# Mutating a nanobody against a Lactococcus DUF1934 protein

Our target was a DUF1934 family protein from Lactococcus, or possibly one domain of it. The site lay mostly on beta strands, with a few loop residues.

Here is the target: MIKITIHNDIRIGTDKDSIHDVFFGEKKENSGKIILLYHNAADEKVLLKCDNKEVSMTRYTKPPTTMRFCTDKKTSFHYEGLGALSVLTKKLVINDKNNEVFLTYQLIQNTLKIGDYRMHVFWQEV

And here is the starting nanobody, our first lead: QVQLQESGGGLVQAGESLRLSCAASGGNISNYSMGWFRQAPGKEREFVASIRVSSGTRYAMDFVKGRFTISRDNSKNTLYLQMNSLKPEDTAVYYCAASWTRRAILFFFHKIYWGQGTQVTVSS

The two are predicted to dock like this:
């Protein structure tokens, strides 16, 4: 069983927020790829995948919703109610020796920046 | 799961005021950050205003700043949007939203719960 700690810093305009979440789930490791599996507070299954170049986070809605984070290109996803959103990943650090991922990104709807985001994921065996 | 129902929309003249309500059931709004969005015909739904569950801090987009005020009444399990000095460009369907995150409504790793919408029409 893995304790997963997720910190998010969010800035929308001049407004700033910090979110701390703790989840319990499972870790799988295959060929340098780390997979974290947990249920969020809404009881949705979430899959977080990390490799050397990309992090993805899938919420198992119907159909599944996946955000992809990589620094070499903008990605997009469809968010029900808001349509297509673009993800511009500014920094991505995967430190598997310390069981952590750090990333910063922006979300954009059309040409409108919605906010600036910073995410830190840390996991530990319990 | 929380269910949201908006009310209080209608037809008003430019310069008038309107108060929207969003009644919640199946969950306590004190556990959610809440917000208002709007969608004009043929346009994407856009963020209007939010209130954080943890601090009560309010934020509104510049196009409504000073005119719209978000508030909540936890005892009635209801979110409000007070809309003053209404303009024809405020004409839209207004949606209430609740974010699973305790702070930010626009955090897309967590679920957003949407209401059904209420029409606001502002004539010149």
């Amino acid at each position: 069983m893995i304790k997963i700690t997720i910190h998010n810093d969010i800035r929308i305009g001049t407004d700033k927020d910090s979110i701390h979440d703790v989840f319990f789930g499972e870790k799988k490791e295959n060929s340098g790829k780390i997979i974290l599996l947990y249920h969020n507070a809404a009881d949705e299954k979430v899959l977080l995948k990390c490799d050397n170049k990309e992090v993805s986070m899938t919420r198992y809605t119907k159909p599944p919703t996946t955000m992809r984070f990589c620094t070499d290109k903008k990605t997009s996803f469809h968010y029900e109610g808001l349509g297509a959103l673009s993800v511009l990943t500014k920094k991505l650090v995967i430190n598997d020796k310390n069981n952590e991922v750090f990333l910063t990104y922006q979300l954009i709807q059309n040409t409108l920046k919605i906010g600036d985001y910073r995410m830190h994921v840390f996991w530990q065996e319990v | 799961q929380v269910q949201l129902q908006e009310s209080g929309g209608g037809l008003v003249q430019a310069g008038e005021s309107l108060r929207l309500s969003c009644a919640a059931s199946g969950g306590n709004i004190s556990n959610y950050s809440m917000g208002w969005f709007r969608q004009a015909p043929g346009k994407e739904r856009e963020f209007v205003a939010s209130i954080r569950v943890s601090s009560g801090t309010r934020y509104a987009m510049d196009f409504v700043k000073g005119r719209f005020t978000i508030s909540r009444d936890n005892s009635k399990n209801t979110l409000y949007l007070q809309m003053n000095s209404l303009k024809p460009e405020d004409t839209a369907v207004y949606y209430c939203a609740a974010s699973w995150t305790r702070r930010a409504i626009l955090f897309f790793f967590h679920k957003i719960y949407w209401g059904q919408g209420t029409q606001v029409t502002v004539s010149s």

Every structure and binding effect here was computed, and none should be taken as an experimental result. Numbering runs sequentially along each chain, without an antibody scheme, and all mutations were in the binder.

## Tyrosine 59 to tryptophan, phenylalanine 107 to methionine, isoleucine 112 to arginine

Let's begin with three mutations at once. In CDR2, binder Tyr59 rested against target Ile12 and Gly13. In CDR3, Phe107 met target Asn8, Ile10 and Ile19, and Ile112 met target Tyr79.

Predicted affinity decreased, so the starting design stayed. The variant could not be placed reliably, leaving no contacts to explain why.

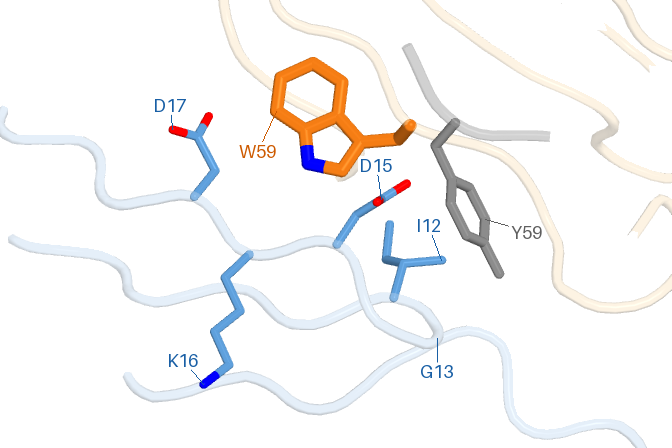
Tyrosine 59 (gray) to tryptophan (orange), with target Ile12, Gly13 and Asp15 in blue. Only one of the repeated predictions is pictured each time, with dashes for its possible hydrogen bonds; the discussion ignores those that don't recur across predictions.

## Phenylalanine 108 to glycine

This CDR3 ring sat among target Tyr79, Leu82, Leu85 and Leu107. What did removing it do?

The mutation was predicted to be tolerated, though it was not kept. Glycine's backbone hydrogen-bonded to target Tyr79, perhaps offsetting the lost packing.

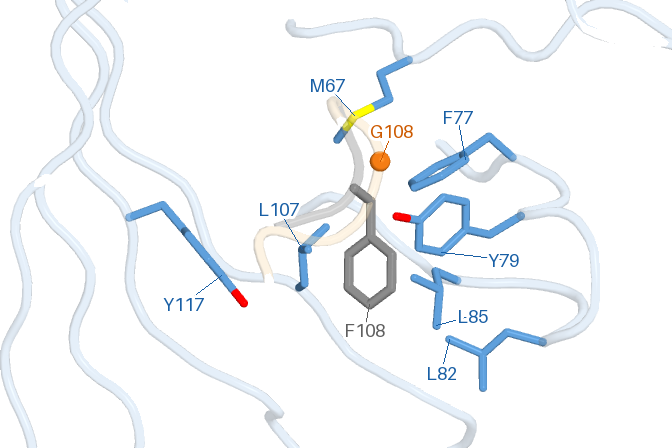
Phenylalanine 108 to glycine, with target Tyr79, Leu82, Leu85 and Leu107.

## Tryptophan 100 to glycine

Another CDR3 ring, Trp100, lay against target loop residues Ala41 and Ala42.

Predicted affinity increased, and this variant became the current lead. Glycine made no lasting contact, and binder Arg103 lost its hold on target Asp17 and Ser18, so the contacts don't explain the gain. Possibly the loop could settle more comfortably.

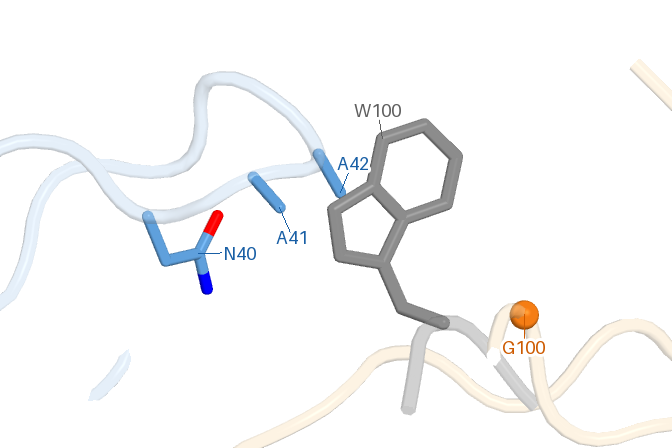
Tryptophan 100 to glycine, with target Asn40, Ala41 and Ala42.

## Alanine 104 to glycine

In the current lead, this small CDR3 residue leaned on target Ile10.

Trimming it was predicted to be damaging, and alanine stayed. Glycine only grazed target Asp17, suggesting that the methyl group had supplied useful packing or steadied the loop.

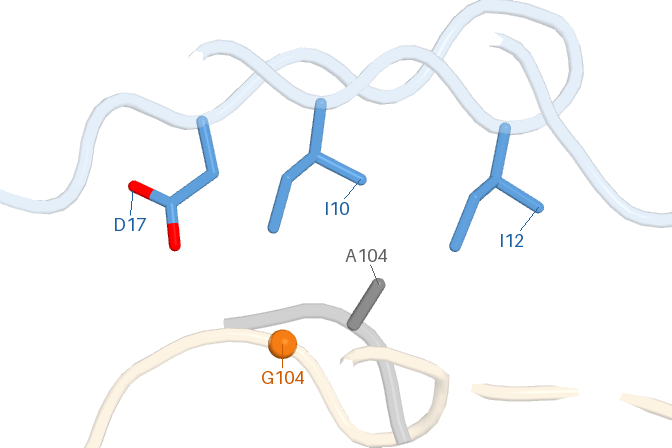
Alanine 104 to glycine, with target Ile10, Ile12 and Asp17.

## Arginine 52 to valine, threonine 57 to lysine, arginine 103 to proline

In CDR2, Arg52 formed salt bridges with target Asp15 and Asp17 and hydrogen-bonded to the target's Lys16 backbone. Binder Thr57 touched target Asp15, while binder Arg103 met target Ile19 and paired with Asp21.

The variant was dropped as predicted affinity decreased. Valine lost steady contact, lysine bonded to the target's Lys16 backbone, and proline met target Ile10. Losing the salt bridges was a plausible cause.

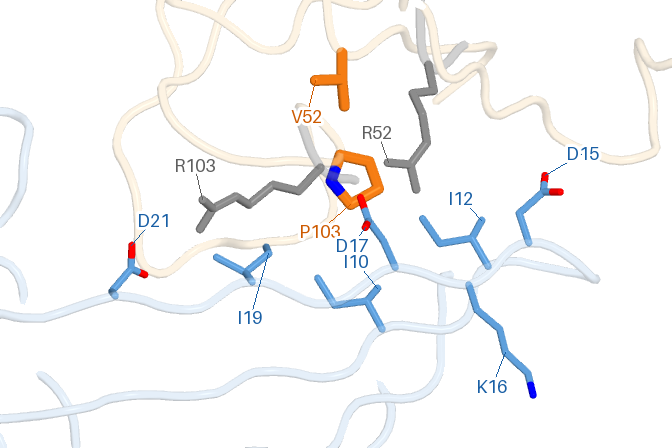
Arginine 103 to proline and arginine 52 to valine, with target Ile10, Asp15, Asp17 and Asp21.

## Arginine 52 to valine, threonine 57 to tyrosine, phenylalanine 108 to leucine

Binder Arg52 and Thr57 faced that same acidic strand. Binder Phe108 occupied its hydrophobic patch, which now included target Met67 and Phe77.

This combination was predicted to be damaging and was set aside. Tyrosine kept the contact with target Asp15, leucine lost target Met67 and Tyr79, and valine scarcely reached Asp17. The missing positive charge may again have mattered.

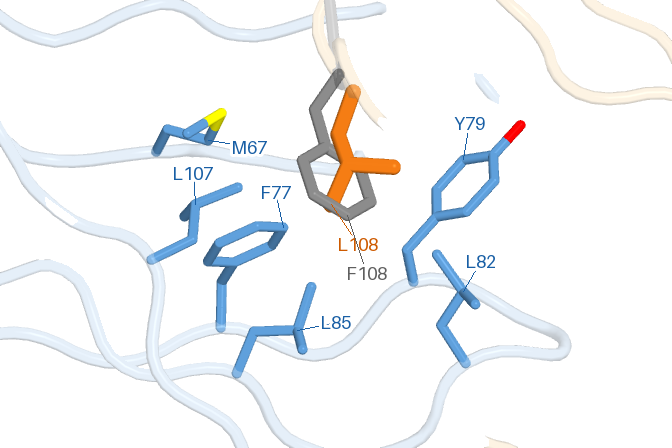
Phenylalanine 108 to leucine, with target Met67, Phe77, Tyr79 and Leu82.

## Phenylalanine 107 to methionine, phenylalanine 108 to tryptophan, isoleucine 112 to valine

Binder Phe107 touched target Asn8, Ile10, Ile19 and Tyr117, while binder Phe108 and Ile112 both contacted target Tyr79.

Predicted affinity decreased, and the current lead held. Methionine lost target Tyr117, valine only brushed Tyr79, and tryptophan left the target's leucines for Met57, Phe69 and a hydrogen bond to Tyr105. Those new contacts apparently did not repay the losses.

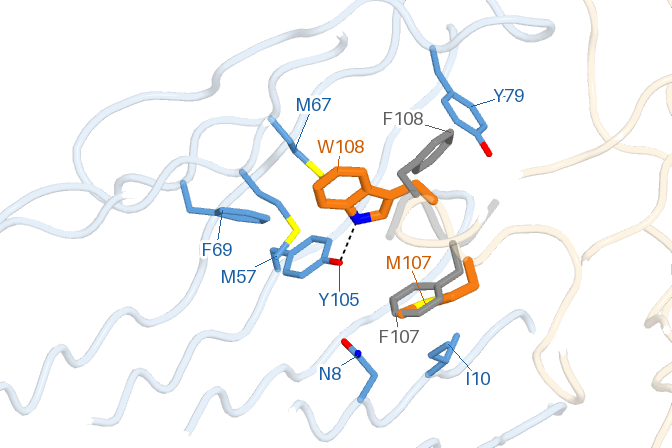
Phenylalanine 108 to tryptophan and phenylalanine 107 to methionine, with target Ile10, Met57, Phe69 and Tyr105.

## Threonine 57 to lysine

Now take binder Thr57 alone, resting against target Asp15.

Predicted affinity was essentially unchanged, and threonine stayed. Lysine hydrogen-bonded to the target's Lys16 backbone, seemingly an even trade. That points toward the arginine replacements as the trouble in the earlier variant carrying this lysine.

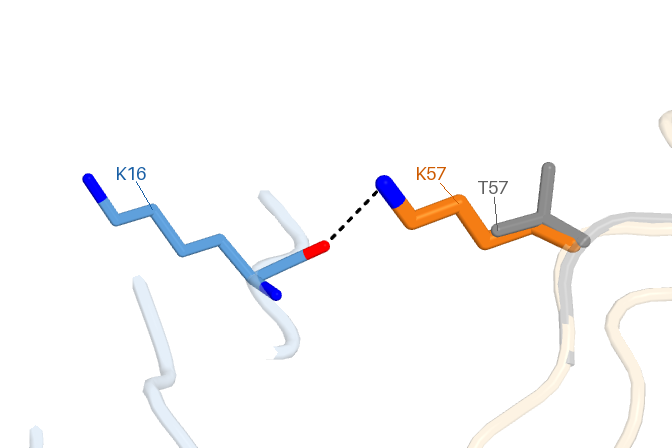
Threonine 57 to lysine beside target Lys16, with the old binder overlaid on the new pose.

## Arginine 52 to glutamine

Recall that binder Arg52 bridged target Asp15 and Asp17. Glutamine is polar but neutral.

The swap was predicted to be damaging, so arginine remained. Glutamine still touched target Asp17 but could form neither salt bridge, our clearest hint that charge mattered here.

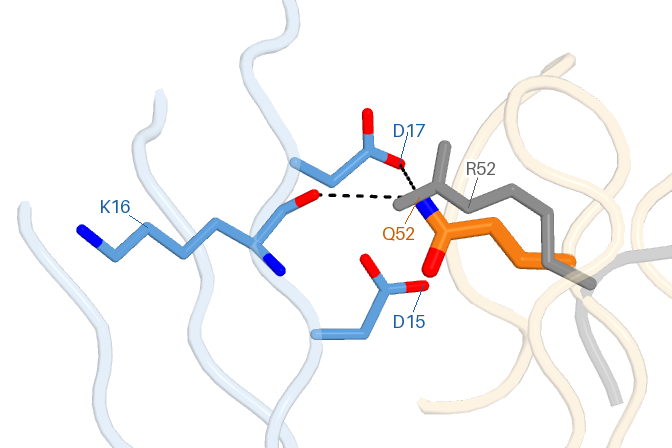
Arginine 52 to glutamine, with target Asp15, Lys16 and Asp17.

## Leucine 106 to isoleucine, phenylalanine 108 to serine, phenylalanine 109 to leucine

Back in CDR3, Leu106 contacted target Ile114 and Tyr117, Phe108 filled its patch, and Phe109 lay against target Met57, Phe69 and Met119.

Together these mutations were predicted to be tolerated, but were not adopted. Isoleucine and leucine made only glancing contacts, and serine none that lasted, which leaves the outcome unexplained.

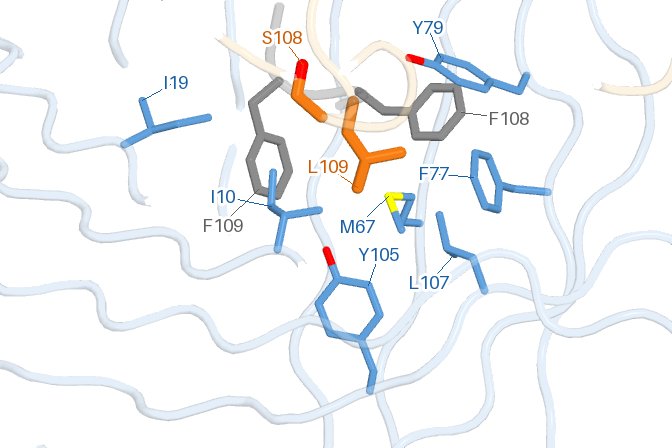
Phenylalanine 108 to serine and phenylalanine 109 to leucine near target Met67, Tyr79 and Tyr105, with the old binder overlaid on the new pose.

## Phenylalanine 108 to leucine

Besides its hydrophobic packing, binder Phe108 made a backbone hydrogen bond to target Arg59.

Leucine left predicted affinity about level, and the current lead stood. It kept that bond and touched target Tyr79 and Leu107. As with glycine, the ring appeared dispensable.

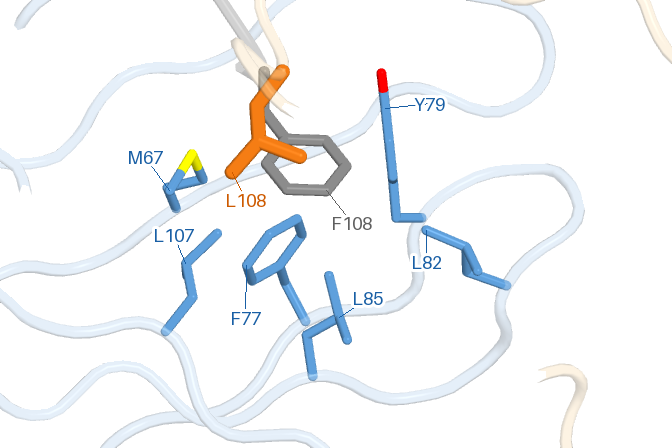
Phenylalanine 108 to leucine, with target Tyr79, Leu82 and Leu107.

## Arginine 103 to phenylalanine, phenylalanine 109 to arginine, lysine 111 to tyrosine

Within CDR3, Arg103 paired with target Asp21, Phe109 met target Met57, Phe69 and Met119, and Lys111 touched target Ala42.

Predicted affinity decreased sharply, and the variant was discarded. No dependable binding arrangement emerged, so we can only suspect the cost of putting a charge among nonpolar residues.

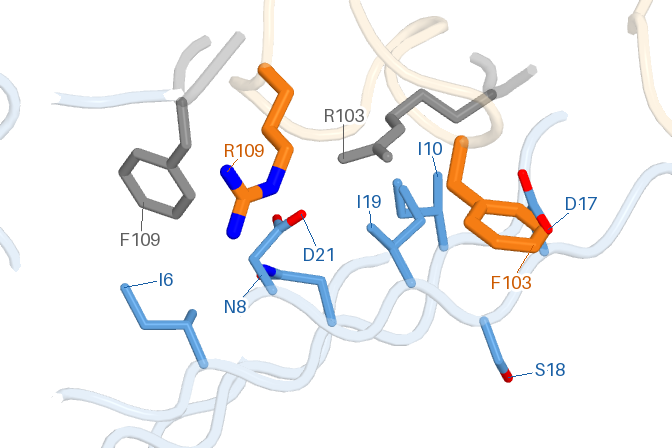
Phenylalanine 109 to arginine and arginine 103 to phenylalanine, overlaid on the earlier pose, with target Ile10, Ile19 and Asp21.

## Arginine 102 to lysine, phenylalanine 107 to histidine, phenylalanine 109 to tyrosine

Binder Arg102 only skimmed target Asp17, whereas both phenylalanines sat in largely hydrophobic surroundings.

The set was predicted to be damaging and went no further. Lysine found no steady partner, histidine lost target Asn8 and Tyr117, and tyrosine lost target Phe69 while hydrogen-bonding to Tyr105. More polar rings may have suited this surface less well.

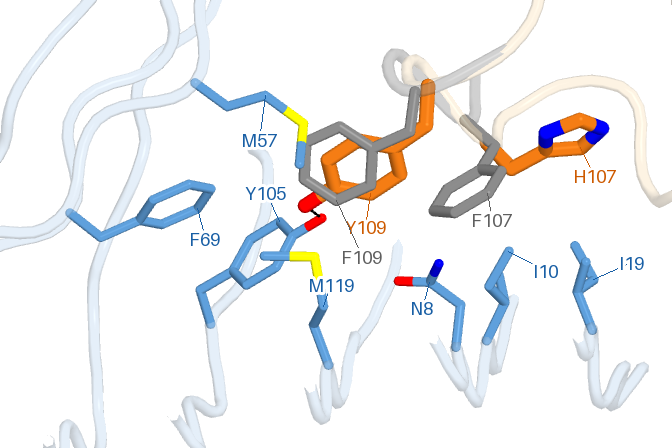
Phenylalanine 109 to tyrosine and phenylalanine 107 to histidine, with target Asn8, Ile10, Phe69 and Tyr105.

## Threonine 101 to aspartate, arginine 103 to asparagine, phenylalanine 107 to leucine

Binder Thr101 had no stable partner. Binder Arg103 engaged target Ile19 and Asp21, and binder Phe107 touched target Asn8, Ile10, Ile19 and Tyr117.

This trio was predicted to be advantageous and became the current lead. Leucine kept all those partners, asparagine kept target Ile19, and aspartate met target Ala41, despite approaching the like-charged Asp21. The pose shifted, with binder Arg52 trading its bridge to target Asp15 for a bond to the Ser18 backbone. That resettling may have helped, but we cannot credit any single mutation.

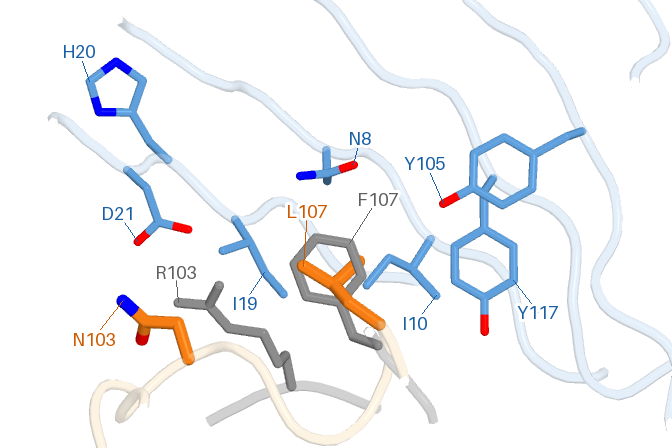
Phenylalanine 107 to leucine and arginine 103 to asparagine, with target Ile10, Ile19, Asp21 and Tyr117.

## Threonine 57 to lysine, phenylalanine 108 to isoleucine, histidine 110 to serine

Binder Thr57 now lacked steady contact. In CDR3, Phe108 touched target Tyr79, Leu82, Leu85, Leu107 and Ile114, and the His110 backbone bonded to target Tyr79.

Predicted affinity increased, and all three mutations were carried forward. Lysine reached the target's Lys16 backbone, isoleucine held target Leu82 and Leu107, and serine preserved the backbone bond. New framework contacts, from binder Glu44 to target Leu82 and Gly83 and from binder Ala60 to target Asp15, may have contributed.

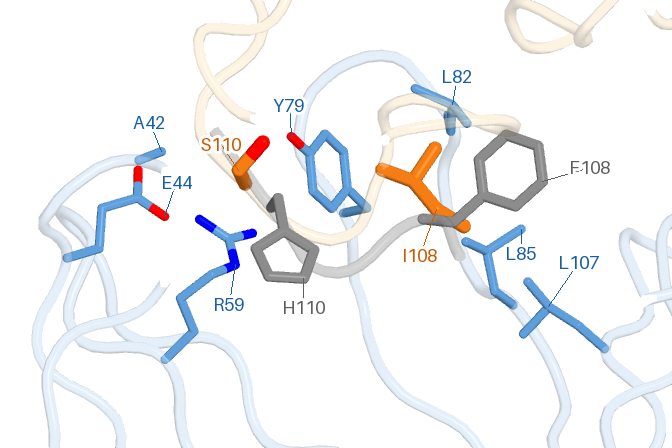
Phenylalanine 108 to isoleucine and histidine 110 to serine, with target Tyr79, Leu82 and Leu107.

## Isoleucine 105 to leucine, leucine 107 to asparagine, isoleucine 112 to arginine

Binder Ile105 nestled against target Ile10, Ile12 and Ile19. Binder Leu107 now just grazed target Tyr79, against which binder Ile112 rested.

The variant was predicted to be severely damaging and was rejected. Arginine hydrogen-bonded to target Tyr79, but the new leucine and asparagine held no steady contacts. Lost hydrophobic packing was a likely contributor.

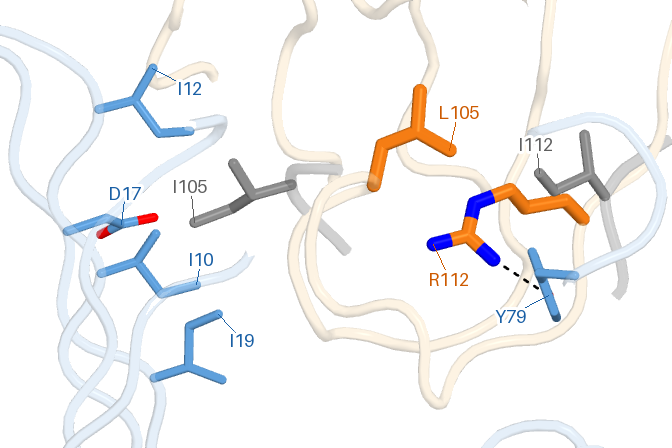
Isoleucine 105 to leucine and isoleucine 112 to arginine, with target Ile10, Ile12, Ile19 and Tyr79.

## What this target wants

The best design carried Lys57, Gly100, Asp101, Asn103, Leu107, Ile108 and Ser110. Its interface was modelled with confidence, and its predicted affinity was far above that of the starting nanobody.

Here is its sequence: QVQLQESGGGLVQAGESLRLSCAASGGNISNYSMGWFRQAPGKEREFVASIRVSSGKRYAMDFVKGRFTISRDNSKNTLYLQMNSLKPEDTAVYYCAASGDRNAILLIFSKIYWGQGTQVTVSS

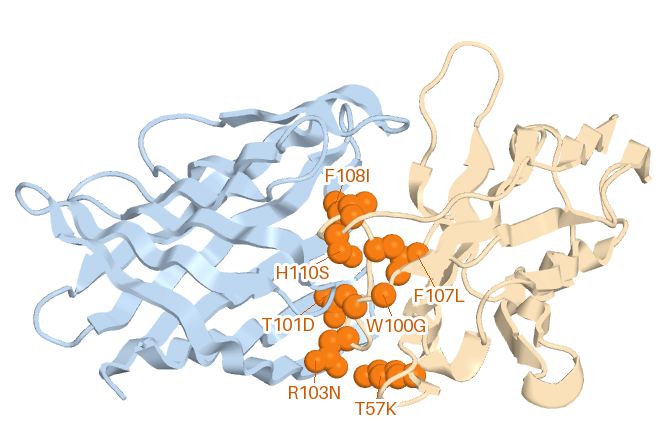
The final complex, with the target pale blue, the binder pale orange and the mutated side chains as orange spheres.

So what should you take away? The predictions favored a nonpolar CDR3 face: Ile105 and Leu106 against the target's isoleucines, Phe109 against target Met67 and Tyr117, and Ile112 against target Tyr79. Binder position 108 needed no ring, and isoleucine there joined framework Phe37 and Trp114 around target Leu82. Binder position 110 bonded through its backbone with either side chain.

They also favored polar partners along the target's acidic strand, notably binder Arg52 at target Asp17, accompanied by binder Lys65 at target Asp15 and binder Asn103 at target Asp21. Glycine was preferred at binder position 100, but alanine at 104.

Finally, the predictions argued against neutralizing binder Arg52 and, more tentatively because those mutations came in groups, against disturbing Ile105 or Ile112 or placing polar or charged side chains at binder positions 107 and 109.